Mutating a minibinder against Saccharothrix rhiA

The binder covers a patch of strands and neighbouring loops on the Saccharothrix protein rhiA. Nothing here is measured in a lab: the structures, and the interface ratings that decide each outcome, are computed.

Target, possibly one domain of rhiA: MPTKYSLTVRNESTQFQDLCVYQEPVDLGVRNAMSLAWLTAPAWPHTTVTFEWSLDYCFAWSYTGTLKPGTRFRAQQVQQANPQDLTSNQVLFDYADGAHRFVPGKAFGIPELGNLYIRELPTVPADGAAVGIGMSNSGVFAVQAQPNENLVFSPHPSYWLTAGTFAHGEVLDIEQISNSVELQYNAGFQMTAVLNPDNTWTVNSGTQSIAA

Starting binder, 69 residues: DDDDDDDDGKMKIRIYFDFDDFLKWFKRASPGASPEERKRLFEEFLRKFEYYFFDQSFDSGFEYEFIRR

Each round mutates the incumbent, the best binder so far, and is judged against it. Residues are the binder's unless marked as the target's.

1. Q: Y16, in the first strand, rests on target T48 and pairs backbones with it. Is Y16T predicted to gain affinity? A: No, it is about unchanged, and the incumbent stays. T16 pairs with target T50 instead, while binder D18 takes over target T48. Backbone pairing apparently needs no aromatic ring here.

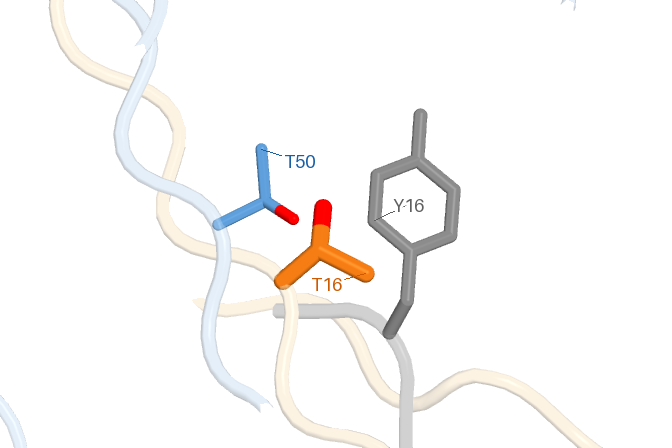
Y16T beside target T50, with the old binder laid onto the new pose, the old side chain gray, the new orange and target residues blue. These views use one predicted model apiece and draw its polar contacts as dashes; a bond that most other predictions lack is treated as absent in the text.

2. Q: In the second helix, K48 touches target F16 and salt-bridges target D18; Y52 hydrogen-bonds that aspartate and covers target T40, A41 and P42. Is the predicted effect of K48W with Y52M enhancing, neutral or detrimental? A: Strongly detrimental. The model cannot place this binder reliably, so its contacts are uncertain. Losing both partners of target D18 may contribute.

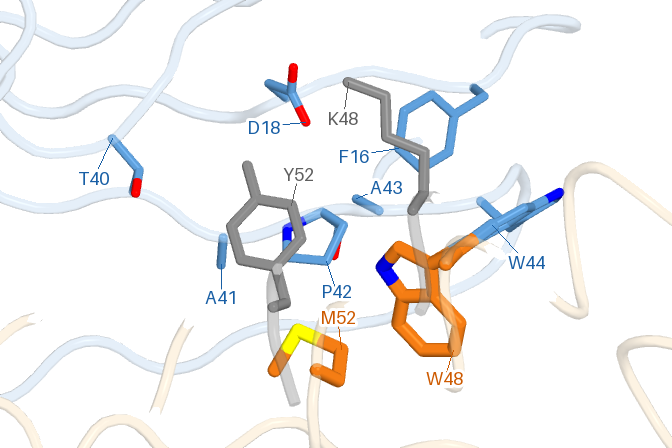
K48W and Y52M near target F16, D18, P42 and W44.

3. Q: Loop residue M11 lies against target L39, E52 and W53, and Y16 pairs with target T48. Where does M11A with Y16E stand in predicted binding? A: Ahead, becoming the incumbent. A11 only grazes its neighbours, E16 keeps the tyrosine's contacts, and K12 gains backbone pairing with target E52. Less bulk may let the strand pair further, though neither mutation is isolated.

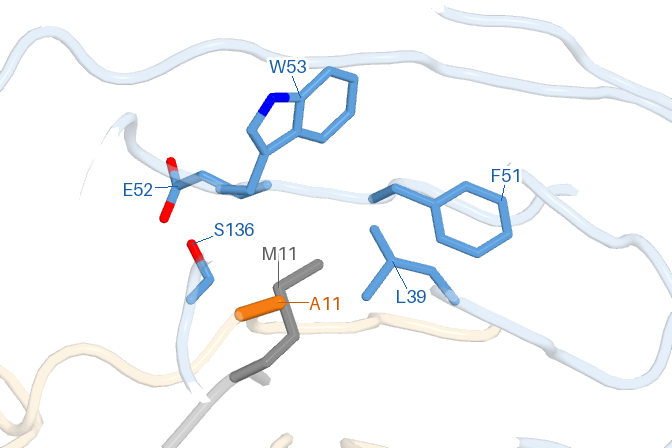
M11A beside target L39, E52 and W53.

4. Q: In the second helix, Y51 hydrogen-bonds the backbone of target H168, a residue S60 just brushes. With Y51W and S60L, would predicted binding strengthen? A: No, it would weaken. L60 settles against target H168, but W51 loses the bond and only skims target R72. The tyrosine's hydroxyl may be worth more than added bulk.

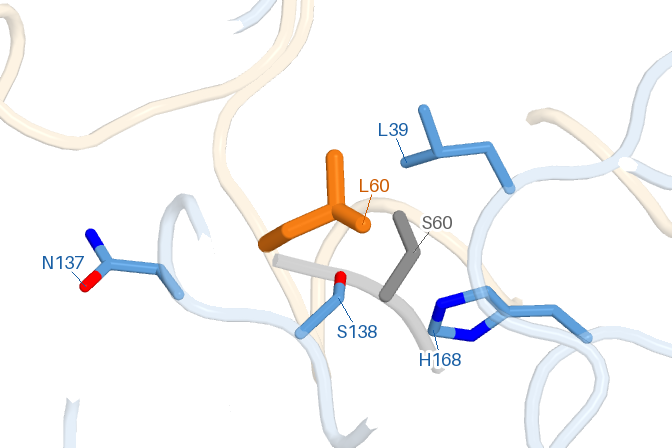
S60L near target L39, S138 and H168.

5. Q: Y52 bonds to target D18, while loop residue G61 lightly contacts target S136 to S138 and H168. Does Y52Q with G61N show enhanced predicted affinity? A: No, diminished. N61 bonds to the backbone of target N137, and Q52 touches target F16 and P42. Both Y52's hydrogen bond and K48's salt bridge to target D18 disappear, a plausible cost.

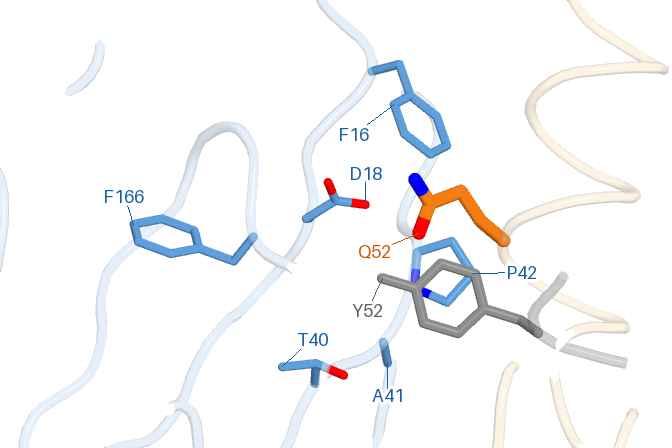
Y52Q near target F16, D18 and P42.

6. Q: Loop residue G9 grazes target D56, S136 and N137. Is G9R a predicted gain in affinity? A: No, it is about unchanged, and is not kept. R9 hydrogen-bonds target Q80, but such a peripheral bond probably adds little.

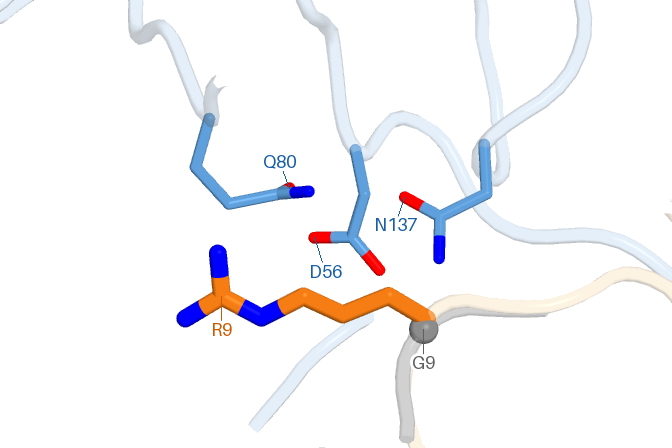
G9R near target D56, Q80 and N137.

7. Q: Q56, in the second helix, has no steady target contact in the incumbent. How would you classify the predicted effect of Q56V? A: Enhancing, and the incumbent now carries it. V56 sits against target H168. A compact nonpolar group probably suits that ring better than a flexible amide.

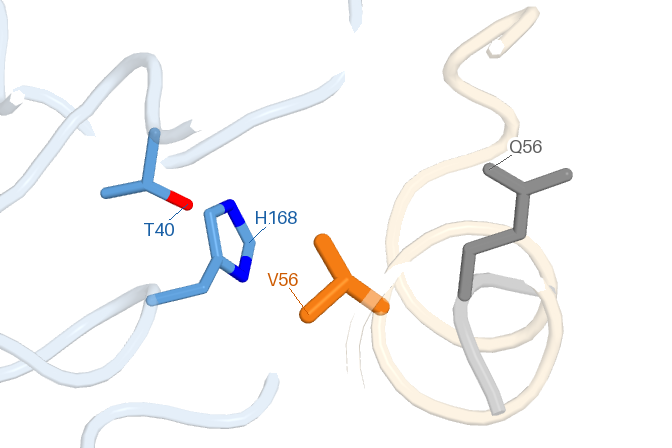
Q56V beside target T40 and H168.

8. Q: F17, in the first strand, touches target W44, and V56 touches target H168. Where does the model place F17Y with V56L for binding? A: Far behind. L56 still meets target H168, but Y17 moves to target T47, and D55 and D59 lose their salt bridges to target R74. Either larger side chain could be shifting the fit.

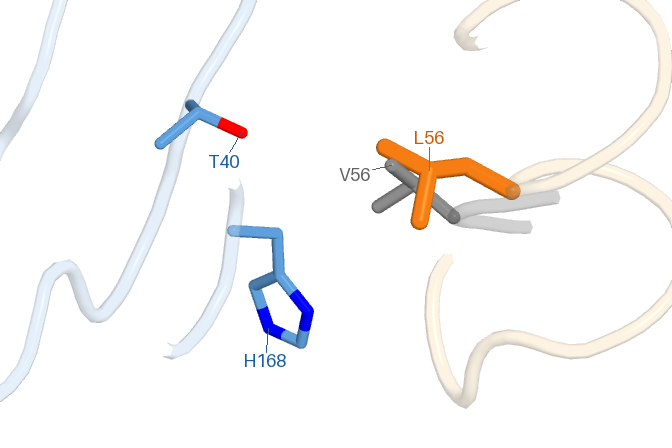
V56L beside target T40 and H168.

9. Q: I15, in the first strand, nestles against target P42 and V49. With I15Q, would modelled binding get stronger? A: No, much weaker. Q15 bonds to the backbone of target P42 and touches target T47 and V49, while Y51 loses target A167 and H168. An amide seems poorly suited to this nonpolar spot, even with a bonding partner.

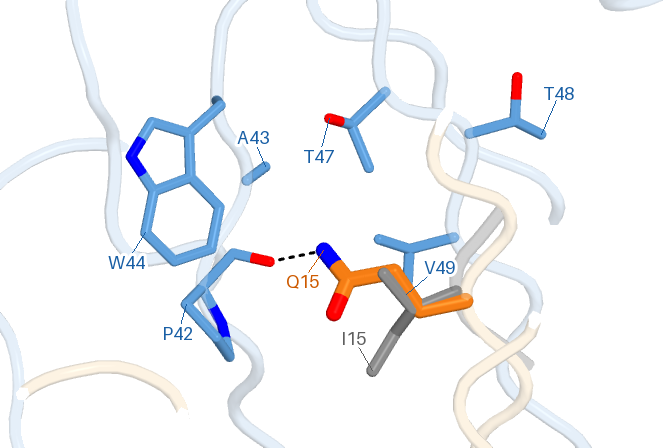
I15Q among target P42, T47 and V49.

10. Q: D21, in the first helix, touches target H46, and K48 meets target F16 and D18. Does D21E with K48M enhance predicted affinity? A: No, it diminishes it. E21 keeps its contact and M48 spreads over target F16, P42 and W44, but the salt bridge goes, as does W25's bond to target T14. These polar losses may outweigh the added packing.

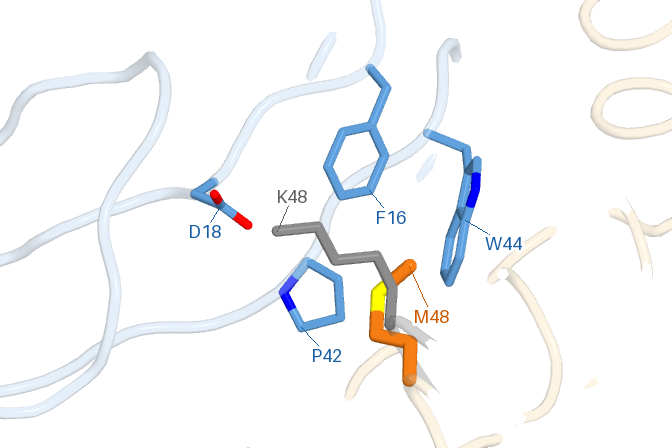
K48M near target F16, D18, P42 and W44.

11. Q: G9 skims the target's loops, while Y51 rests on target A167 and bonds to target H168. Is G9R with Y51D predicted to gain affinity? A: No, it loses a great deal. R9 reaches target Q80, D51 holds no steady contact, and V56 leaves target H168. Since G9R alone is neutral in round 6, Y51D is the likelier cause.

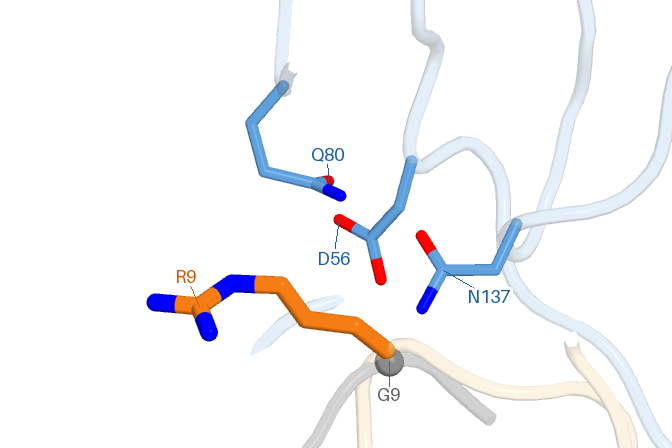
G9R with target D56, Q80 and N137.

12. Q: Y52 spans target D18 and T40 to P42, and V56 meets target H168. Is Y52M with V56T predicted to be enhancing, neutral or detrimental? A: Strongly detrimental. M52 touches target F16 and P42 without the hydrogen bond, T56 only brushes target T40 and H168, and Y51 loses its contacts. Together they seem to loosen the second helix.

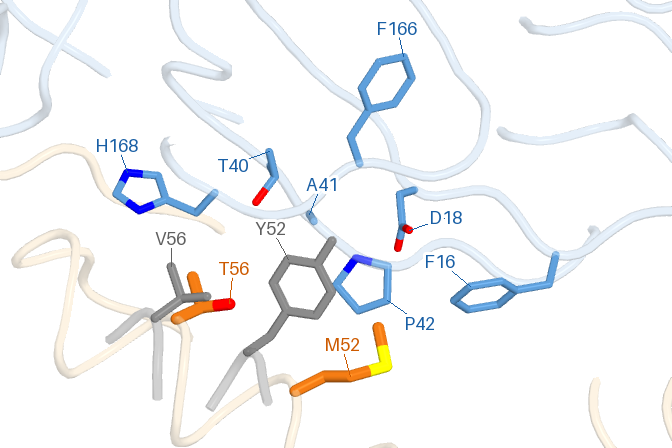
Y52M and V56T near target D18, P42 and H168.

13. Q: F22, in the first helix, leans on target W44, and Y52 bonds to target D18. Where does F22M with Y52M stand in predicted binding? A: Far behind. M22 keeps target W44, though F17 loses it, and M52 retains only target P42. Methionine presumably cannot replace tyrosine's broad ring and hydroxyl, but F22M may share the blame.

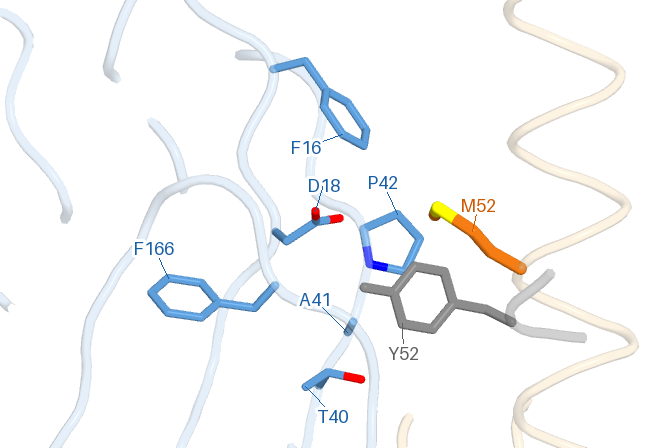
Y52M near target D18, T40, A41 and P42.

14. Q: F22 contacts target W44, and V56 contacts target H168. With F22L and V56T, would binding be expected to strengthen? A: No, it would weaken. L22 holds target W44, but F17 loses it, T56 makes no steady contact, and both salt bridges to target R74 vanish. Threonine is valine's size, so its polarity may be part of the trouble.

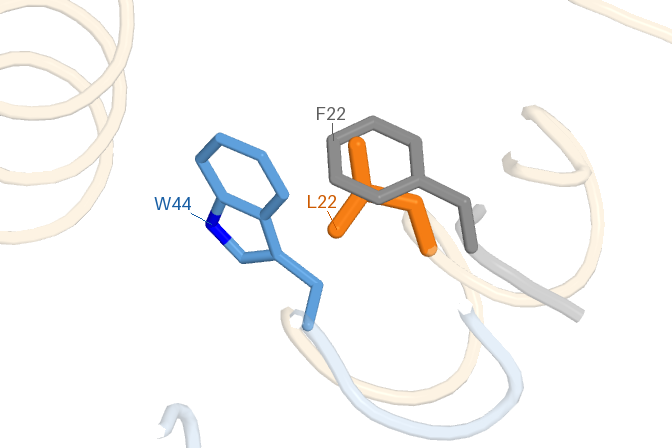
F22L beside target W44.

15. Q: D21 touches target H46, and Y52 reaches from target D18 to P42. Does D21I with Y52A show enhanced predicted affinity? A: No, greatly diminished. I21 keeps target H46, while A52 touches only target P42. Alanine probably leaves the tyrosine's space unfilled, although D21I is not tested alone.

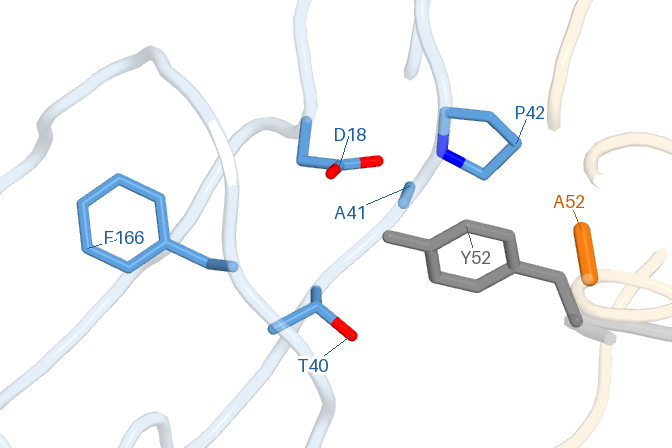
Y52A near target D18, T40, A41 and P42.

16. Q: In the second helix, F45 lies against target W44, which F49 only grazes. Is F45Q with F49L predicted to gain affinity? A: Yes, and both join the incumbent. Q45 touches and hydrogen-bonds target W44, and L49 now fits against it too. The pair may complement the indole better than two phenyl rings, despite lost salt bridges, including K48's to target D18.

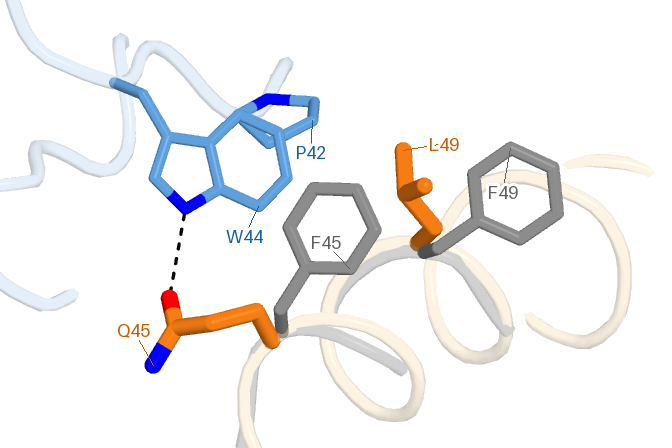
F45Q and F49L beside target P42 and W44.

17. Q: K12, in the first strand, pairs with target E52; W25, in the first helix, covers target W44 and P45 and bonds to target T14's backbone. How would you classify the predicted effect of K12N with W25Y? A: Detrimental. N12 keeps the pairing, and Y25 touches target Q15, W44 and P45. The bond to target T14 and Q45's packing against target W44 are lost, which tentatively implicates W25Y.

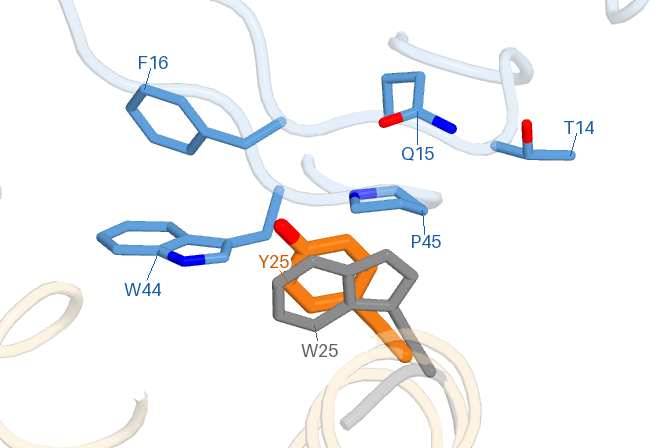
W25Y near target T14, Q15, W44 and P45.

The best design comes from round 16 and carries M11A, Y16E, F45Q, F49L and Q56V. Its interface is confidently modelled, and its predicted binding far exceeds the starting binder's.

Final binder: DDDDDDDDGKAKIRIEFDFDDFLKWFKRASPGASPEERKRLFEEQLRKLEYYFFDVSFDSGFEYEFIRR

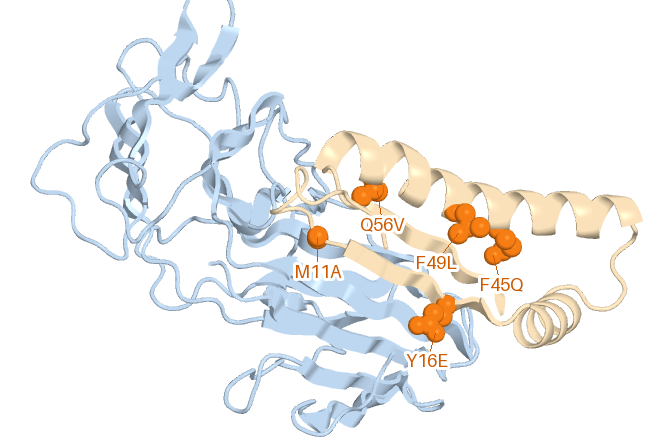
The final complex, with the target pale blue, the binder pale orange and side chains that differ from the start as orange spheres.

The predictions favor a binder strand that pairs backbones with target T48, T50 and E52, with nonpolar I15 against target P42 and V49. Position 16 tolerates varied side chains, position 11 can be small, and arginine at 9 adds little.

Around target W44, they favor aromatic F17, F22 and W25, joined by hydrogen-bonding Q45 and aliphatic L49. Along the second helix, they favor Y52 bonding to target D18, Y51 bonding to target H168's backbone, and compact, nonpolar V56 against that histidine. K48 stays beside target F16, though its salt bridge appears dispensable. D59 pairs with target R74, and F62 and Y64 cover target L39 to A41.

The predictions argue most directly against a polar residue at 15. Every variant that replaces Y51 or Y52, or swaps V56 for threonine or leucine, also falls behind, although each carries a second mutation.